# Nanobody variants against a bacterial arsenate reductase

The target was a bacterial arsenate reductase, an enzyme that reduces arsenate to arsenite. All structures and binding effects described here came from computation, and none was measured in an experiment.

Target sequence: MALTIWHNPRCSKSRATLALIEAAGIDPEVRRYLDDPPSPAELGATLEALGLQPWELARMGEPLAAELGLSDLRRDATARDEWIAILSANPRLIERPVVITGDGRAALGRPPENVAGLL

Starting nanobody (VHH, 119 residues): QVQLQESGGGLVQPGGSLRLSCAASGFTVSDYNMYWVRQAPEKGLEWVSTIYKNGGETYYKDSVKGRFTVSRDNAKNTLYLQMNSLKPEDAAQYYCARTLTSGSELDYRGQGTQVTVSS

Predicted structure:
């Protein structure tokens, strides 16, 4: 089963996480998620695997988050689908790196060592 | 006084189309994030679509994406929902709403409009 990393080469945590994966002898699928964003369905499944709500995966420091007023968006079940739609359409709002195994486990590489249990 | 009046619902066959309208008074629709939500019998409110102020970005629940289109006509101060390829699961009372000025609660004040899809 392939291991996939949602990678941003400009992000030090993303680079360090990729290096840990490679040091473990794994050749991961590198997804440039900023150019190939996850669909709402993929993002929903990934959030479940991460054990996170979509607002916990959102990069609230991005200027776009303020522009859309995300600090005011409800953080409950009534808004979950709206958050997912926003993140899927605006992948720069997605926290990285996300590492996903072929058997459906996932971890956020912040710190990069969080992914060790997947390797 | 803020008022929202939904219209355009009705009975359609599966695969049919409807265009819902939401006439607003007491505020300018382009100054607010505007929502379509729906409620089927014995169900909670379900987010359908949002059109954001500034720029007019649109977001959709994944199950309606590609079939529904939210838009606004600033000259008529009216929000629309074009619904194509309707399915029985789309049957519901549809409401438009705006974001309250504080917090993240939606403020909807109309009676809604019923969409019924024959089975």
């Amino acid at each position: 089963m392939a291991l996939t990393i949602w990678h941003n080469p400009r992000c030090s945590k993303s680079r360090a996480t990729l290096a840990l994966i490679e040091a473990a002898g794994i050749d991961p699928e590198v997804r440039r998620y900023l150019d190939d964003p996850p669909s709402p369905a993929e993002l929903g499944a990934t959030l479940e695997a991460l054990g996170l709500q979509p607002w916990e995966l959102a990069r609230m420091g991005e200027p776009l988050a303020a522009e859309l007023g995300l600090s005011d968006l409800r953080r409950d079940a009534t808004a979950r689908d709206e958050w997912i739609a926003i993140l899927s359409a605006n992948p720069r709002l997605i926290e990285r790196p996300v590492v996903i195994t072929g058997d459906g486990r996932a971890a956020l590489g912040r710190p990069p060592e969080n992914v060790a249990g997947l390797l | 006084q803020v008022q929202l009046q939904e219209s355009g619902g009705g009975l359609v066959q599966p695969g049919g189309s409807l265009r819902l309208s939401c006439a607003a008074s007491g505020f300018t629709v382009s100054d607010y994030n505007m929502y379509w939500v729906r409620q089927a019998p014995e169900k909670g409110l379900e987010w359908v679509s949002t059109i954001y102020k500034n720029g007019g970005e649109t977001y959709y629940k994944d199950s309606v994406k590609g079939r529904f289109t939210v838009s606004r006509d600033n000259a008529k101060n009216t929000l629309y929902l074009q619904m194509n390829s309707l399915k029985p699961e789309d049957a519901a009372q549809y409401y438009c709403a705006r974001t309250l000025t504080s917090g993240s609660e939606l403020d909807y004040r109309g009676q809604g409009t019923q969409v019924t899809v024959s089975s």

The site on the target combined helical residues (Pro40, Ala41, Leu68, Thr78, Asp81, Glu82, Ala85, Ile86 and Ala89) with loop residues (Gly69, Asp72, Leu73, Arg74 and Asn90). Numbering runs sequentially along each chain and follows no antibody scheme.

In the starting complex, the binder's Tyr35, Thr50 and Tyr52 all hydrogen-bonded to target Glu82. From the framework, Trp47 lay against target Asp81, Glu82 and Ala85, Lys61 formed a salt bridge with target Asp81, and Asp62 rested on target Pro40. CDR2 covered target Leu68 and the patch from Ala85 to Asn90, while Leu106 of CDR3 met target Arg74.

Every swap was made in the binder. Each design was built on the best one so far, called the incumbent, and compared with it.

## CDR2 at the helix and CDR3 at the loop

With p.Tyr59Trp in CDR2, computed binding went down sharply. The tyrosine had lain across target Ala85, Ile86 and Ala89 and hydrogen-bonded to target Asn90. The variant could not be placed reliably on the target, so its contacts are unknown. Possibly the bulkier indole, which has no hydroxyl, fitted this patch poorly. The starting design remained the incumbent.

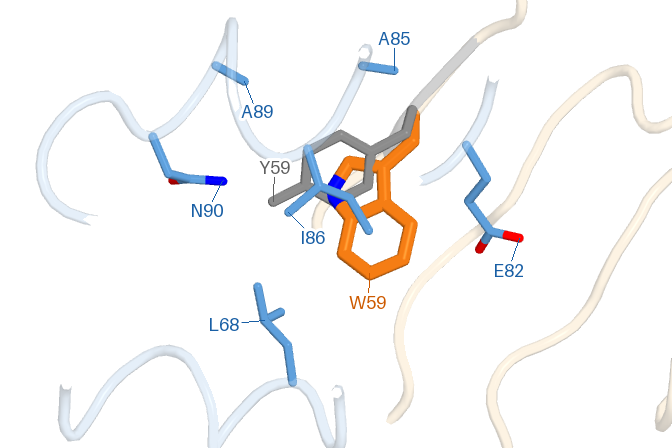
The p.Tyr59Trp variant laid onto the earlier pose, with the old side chain in gray, the new one in orange and target residues, including Ala85, Ile86, Ala89 and Asn90, in blue. Each close-up shows one of several predicted models, with close polar atoms joined by dashes; the text counts only contacts that most of the models share.

The design with p.Thr99Tyr in CDR3 was predicted to bind better and became the incumbent. Threonine had made no lasting contact, whereas tyrosine settled against target Arg74. An aromatic ring suits both the flat guanidinium group and the aliphatic stem of arginine, and its extra reach probably closed a gap.

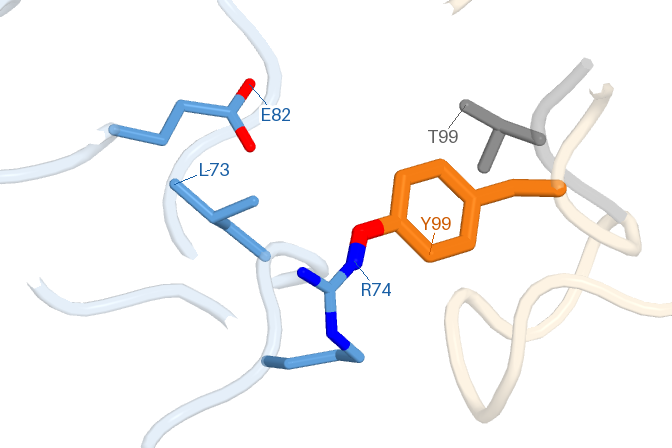
The p.Thr99Tyr swap with target Leu73, Arg74 and Glu82.

In CDR1, p.Tyr35His was predicted to be damaging and was not kept. Tyrosine had both hydrogen-bonded to target Glu82 and pressed against it, but histidine retained only the bond. This suggested that the larger ring's packing mattered alongside its polar tip.

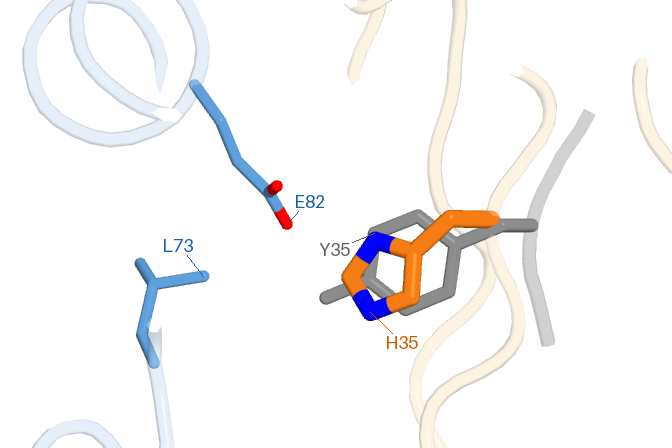
Target Leu73 and Glu82 beside p.Tyr35His.

## Around target Leu68 and Glu82

The CDR2 swap p.Tyr52Trp gave a design predicted to bind far worse, so the tyrosine stayed. It had linked two parts of the site, leaning on target Leu68 while hydrogen-bonding to target Glu82. No dependable binding mode emerged for tryptophan, which leaves crowding by the larger ring as a plausible but unconfirmed cause.

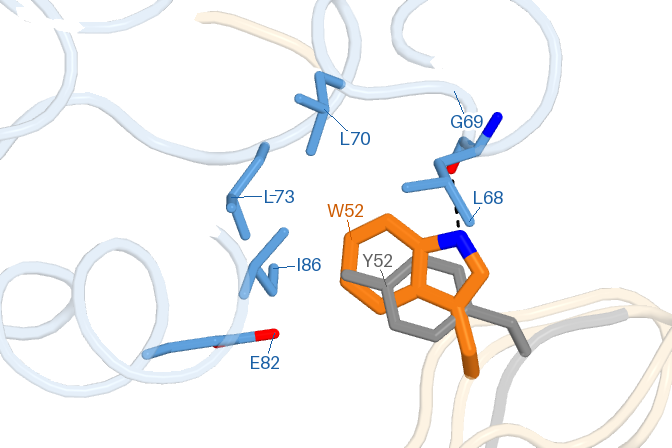
The p.Tyr52Trp swap among target Leu68, Gly69, Leu70, Leu73, Glu82 and Ile86.

After p.Asn33Arg in CDR1, computed binding went up. Asparagine had only grazed target Leu68, and arginine made similarly faint contact with target Leu68, Gly69 and Leu73, so its own contacts hardly explained the gain. Elsewhere, binder Tyr52 traded its hydrogen bond to target Glu82 for one to the backbone of target Leu68. Binder Ser104 gained a bond to the backbone of target Asp72, and binder Leu106 recovered its packing against target Arg74. The benefit may therefore have come from a better seating of the neighboring loops. The incumbent now carried Arg33 and Tyr99.

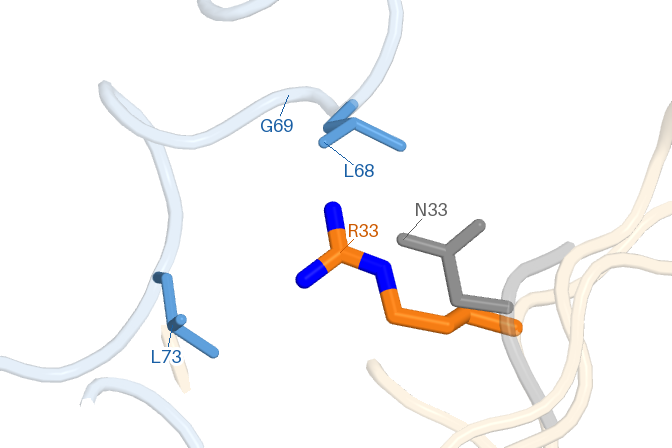
The p.Asn33Arg swap near target Leu68, Gly69 and Leu73.

At the same position, p.Arg33Tyr was predicted to be severely damaging. In place of arginine's light touches, tyrosine made a hydrogen bond to the backbone of target Leu68. However, the nanobody shifted, its Tyr52 lost the bond to that same backbone, and its Thr101 came away from target Asp72. The rigid ring seems to have won its contact at its neighbors' expense, and Arg33 was retained.

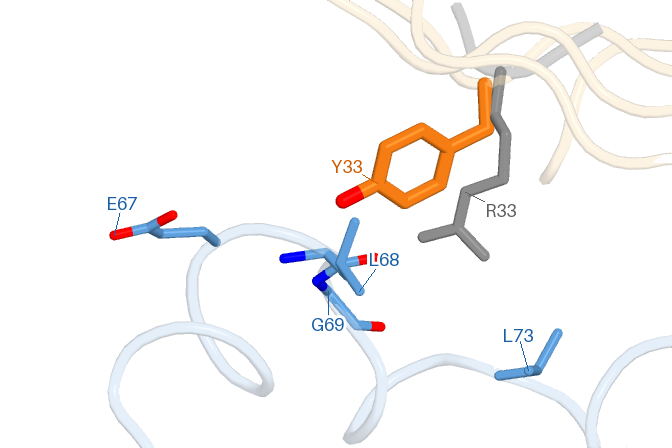
Target Glu67, Leu68, Gly69 and Leu73 around p.Arg33Tyr.

A design combining p.Arg33Ser, p.Tyr59Arg and p.Leu106Gln, one swap in each CDR, was predicted to bind far worse and was dropped. It had no trustworthy pose from which to read contacts. The swaps removed the long side chain near target Gly69, the ring over target Ala85, Ile86 and Ala89, and the leucine against target Arg74. Putting a charge on that nonpolar helical patch could have been costly, but the three effects could not be separated.

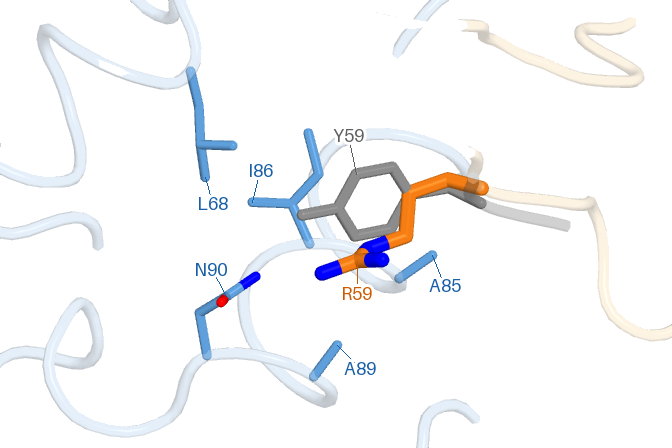
The p.Tyr59Arg swap with target Leu68, Ala85, Ile86, Ala89 and Asn90.

Back in CDR1, p.Tyr35Thr sent computed binding steeply down. The short threonine kept neither the hydrogen bond nor the packing with target Glu82. Binder Trp47 and Tyr99 picked up bonds to that glutamate, and binder Arg33 bonded to the backbone of target Gly69. Meanwhile, binder Tyr52 lost its backbone bond to target Leu68, and binder Tyr99 lost the packing and backbone bond it had by then formed with target Asp72. Substitute donors apparently could not make up for the missing ring, and the incumbent stood.

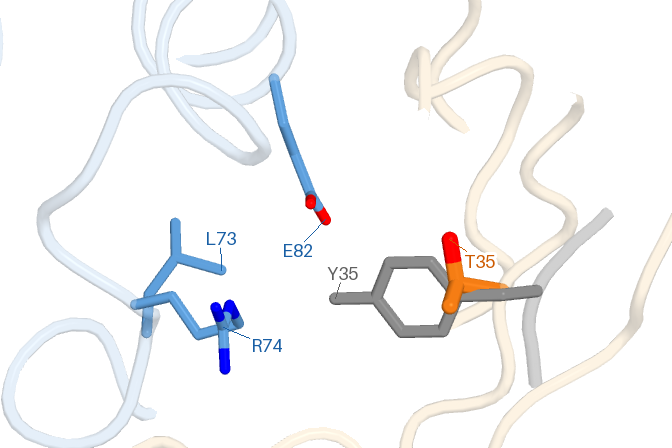
The p.Tyr35Thr swap with target Leu73, Arg74 and Glu82.

Together, p.Thr50Val and p.Tyr59Phe in CDR2 and p.Ser104Ile in CDR3 were predicted to be damaging, and none was carried forward. Each removed a hydroxyl and its hydrogen bond. Valine only brushed target Glu82. Phenylalanine lay against target Leu68, Ala85, Ile86 and Ala89 but had no bond to Asn90, and isoleucine met target Arg74 instead of bonding to the Asp72 backbone. Binder Arg33 gained a backbone bond to target Gly69, while binder Tyr52 switched its bond from target Leu68 back to Glu82. The added nonpolar contact probably did not repay the lost bonds, although no single swap could be blamed.

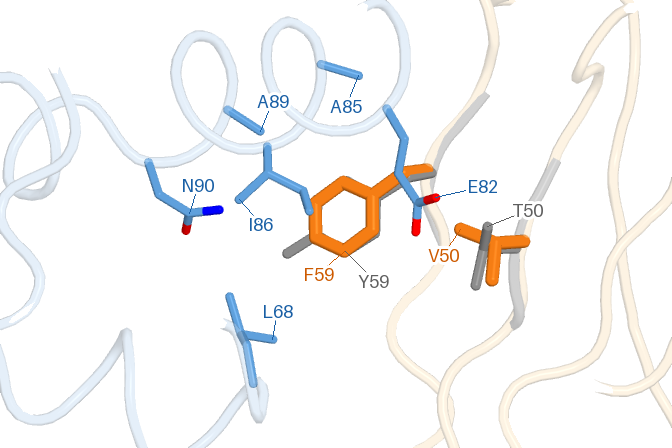
The p.Tyr59Phe and p.Thr50Val swaps with target Leu68, Glu82, Ala85, Ile86, Ala89 and Asn90.

## The target's Asp72 loop and the edge of CDR2

With p.Glu57Ile in CDR2 and p.Leu100Ile and p.Thr101Ser in CDR3, computed binding was essentially unchanged. Binder residue 57 skimmed target Leu68 both before and after, and residue 100 had no stable partner in either form. Serine, lacking threonine's methyl group, touched target Asp72 more lightly. These marginal contacts were consistent with a neutral result, and the incumbent was kept.

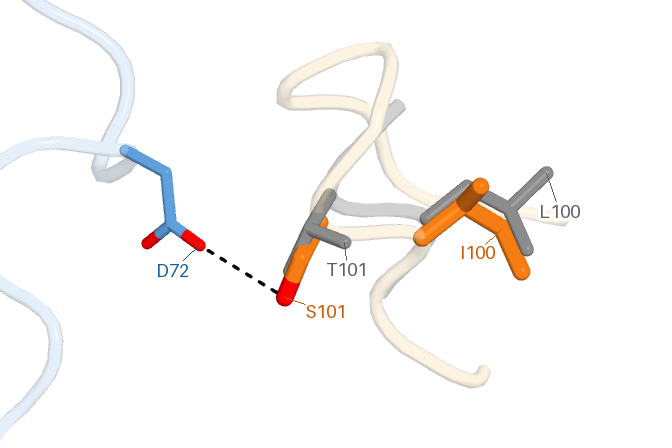
The p.Thr101Ser and p.Leu100Ile swaps with target Asp72.

The CDR3 swap p.Ser104Arg was predicted to be tolerated, with no clear gain, and was not adopted. Serine's hydrogen bond to the backbone of target Asp72 gave way to one with the backbone of target Ser71, plus packing against Asp72. Despite the opposite charges, no salt bridge appeared, and the old and new contacts seemed to be worth about the same.

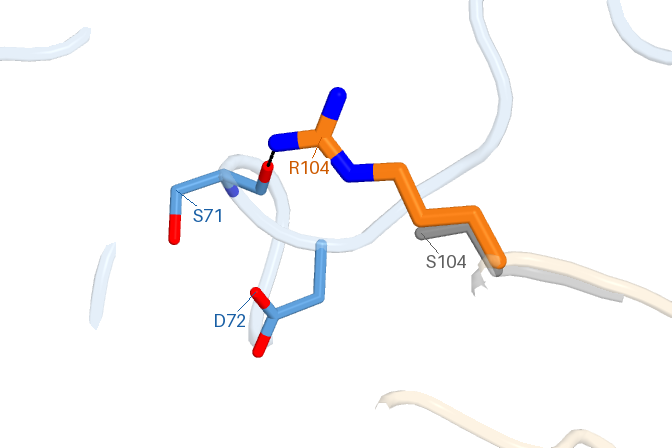
Target Ser71 and Asp72 next to p.Ser104Arg.

At the same spot, p.Ser104Gln left computed binding about level. Glutamine rested against target Asp72 without serine's backbone bond. Along with the arginine result, this suggested that several polar side chains could serve here and that this particular bond was replaceable. The incumbent kept Ser104.

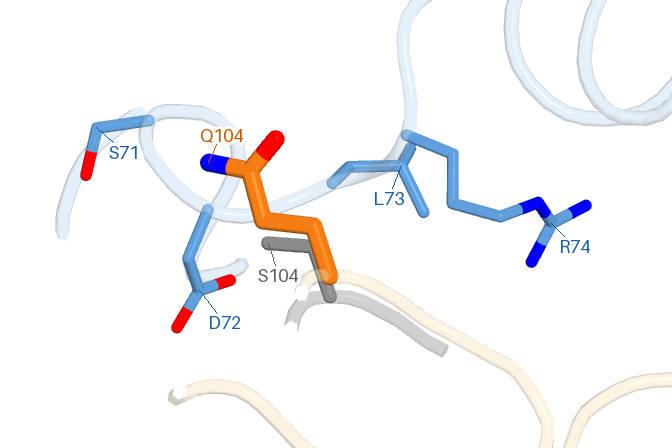
The p.Ser104Gln swap alongside target Ser71, Asp72, Leu73 and Arg74.

The design carrying p.Thr58Lys in CDR2 was predicted to bind about as well as the incumbent and did not replace it. Neither side chain engaged the target consistently. The site has several acidic residues, but the added positive charge was presumably too far from them to matter.

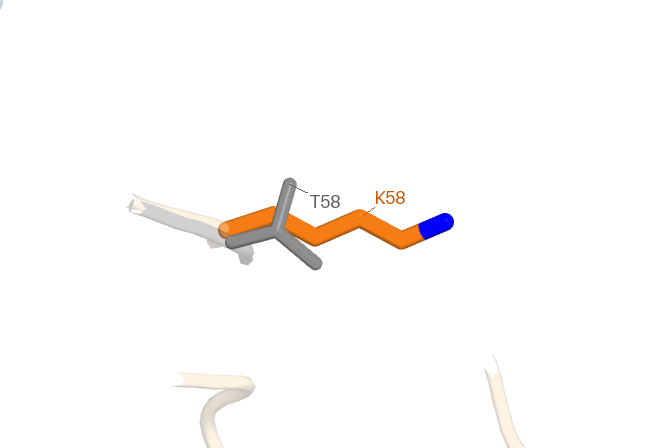
The p.Thr58Lys swap, with no target residue near enough to be drawn.

## Across the site from target Glu82 to Asp72

Combining p.Tyr35Phe in CDR1, p.Glu57Lys in CDR2 and p.Tyr99His in CDR3 drove computed binding far down, and the design was set aside. Phenylalanine lost tyrosine's bond and packing with target Glu82 and merely grazed target Arg74. Lysine, like the glutamate before it, skimmed target Leu68, adding only a faint touch on target Glu67. Binder Tyr99 had lain against target Asp72 and Arg74 and bonded to the backbone of both, whereas histidine scarcely reached target Asp72 and Leu73. Binder Thr101 and Ser104 also lost their respective packing and bond with target Asp72. The two tyrosine replacements were the likeliest causes, though neither was tested alone.

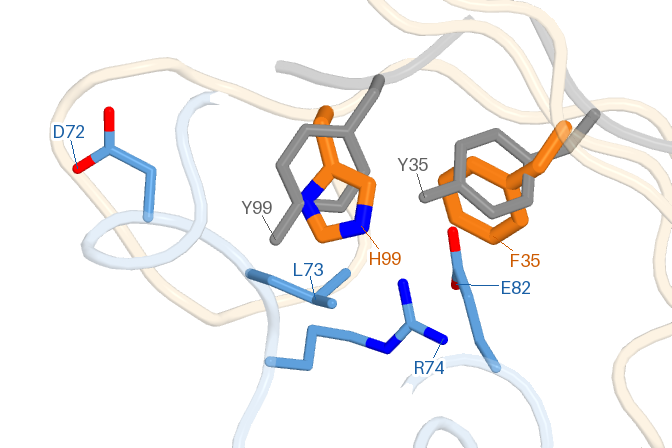
The p.Tyr99His and p.Tyr35Phe swaps with target Asp72, Leu73, Arg74 and Glu82.

The set of p.Glu57Ile in CDR2 with p.Thr101Ser and p.Gly103Ser in CDR3 was predicted to be advantageous, and all three entered the incumbent. Isoleucine made a nonpolar contact with target Leu68, which glutamate had only brushed. Binder Ser101 hydrogen-bonded to target Asp72, where threonine had simply rested against it. Binder residue 103 made no sustained contact as either glycine or serine.

The first two swaps had been neutral when accompanied by p.Leu100Ile. Replacing a flexible glycine may have steadied CDR3, or Ile100 may have masked a benefit in that earlier design. Without single swaps, the credit belonged to the combination.

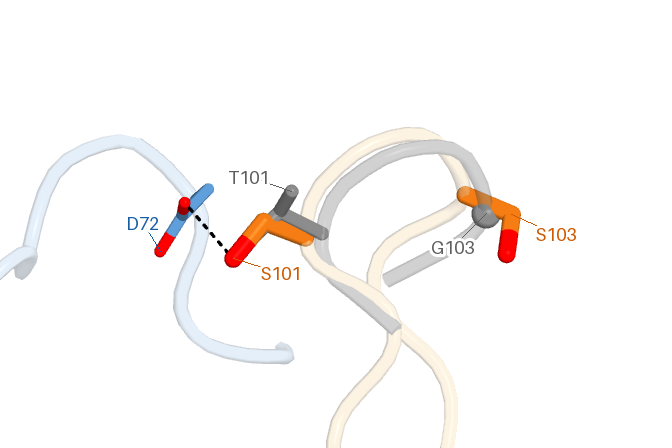
The p.Thr101Ser and p.Gly103Ser swaps with target Asp72.

Repeated on this incumbent, the CDR1 swap p.Tyr35His gave a design predicted to bind worse, and it was not kept. Histidine again preserved the hydrogen bond to target Glu82 but lost the packing. Binder Arg33 gave up the salt bridge it made with target Asp72 in the incumbent and bonded to the backbone of target Leu68, while binder Ile57 lost its packing on that leucine. Seeing the same outcome in two backgrounds strengthened the inference that a hydrogen bond alone could not match tyrosine here.

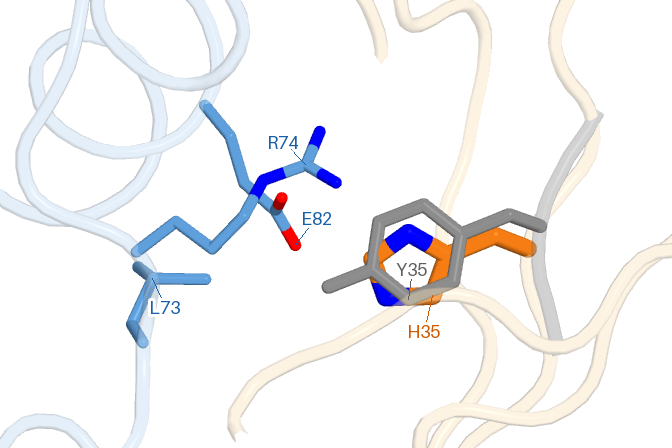
The p.Tyr35His swap with target Leu73, Arg74 and Glu82.

## The whole interface

The best design overall carried p.Asn33Arg, p.Glu57Ile, p.Thr99Tyr, p.Thr101Ser and p.Gly103Ser. It was predicted to bind far better than the starting nanobody, and its interface was modelled with confidence.

Final sequence: QVQLQESGGGLVQPGGSLRLSCAASGFTVSDYRMYWVRQAPEKGLEWVSTIYKNGGITYYKDSVKGRFTVSRDNAKNTLYLQMNSLKPEDAAQYYCARYLSSSSELDYRGQGTQVTVSS

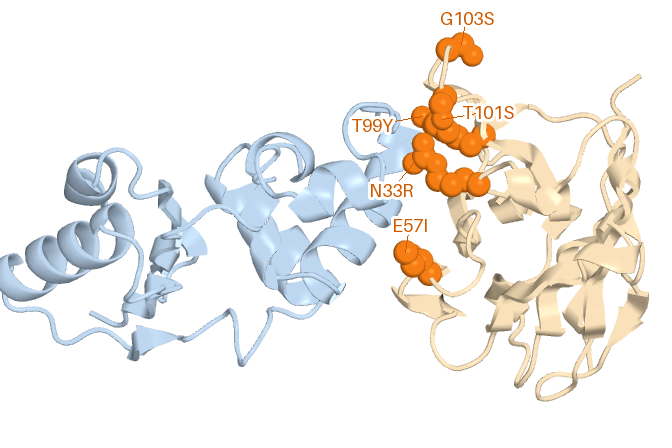
The whole final complex, with the target in pale blue, the binder in pale orange and the side chains that differ from the start as orange spheres.

On the helical part of the site, the predictions favored side chains that combined packing with hydrogen bonding. Binder Tyr35 did both at target Glu82, supported by a bond from binder Thr50. Binder Tyr52 did both at target Leu68, and binder Tyr59 covered target Ile86 and Ala89 while bonding to Asn90. The framework's Trp47, Lys61 and Asp62 kept their contacts but were never varied.

Along the target's loop, the predictions favored a tyrosine at binder position 99 to span target Asp72 and Arg74, with binder Leu106 also against that arginine. They preferred a long, positive arginine at binder position 33, which ultimately paired with target Asp72. A nonpolar Ile57 and the small polar Ser101 and Ser103 were favored as a set in the binder, while its position 104 accepted serine, glutamine or arginine and position 58 accepted lysine.

The swaps to avoid, by these predictions, were tryptophan at binder position 52 or 59, tyrosine at 33, and smaller residues at 35. Combinations that stripped several hydrogen-bonding hydroxyls from the interface were also disfavored, even when they added nonpolar contact.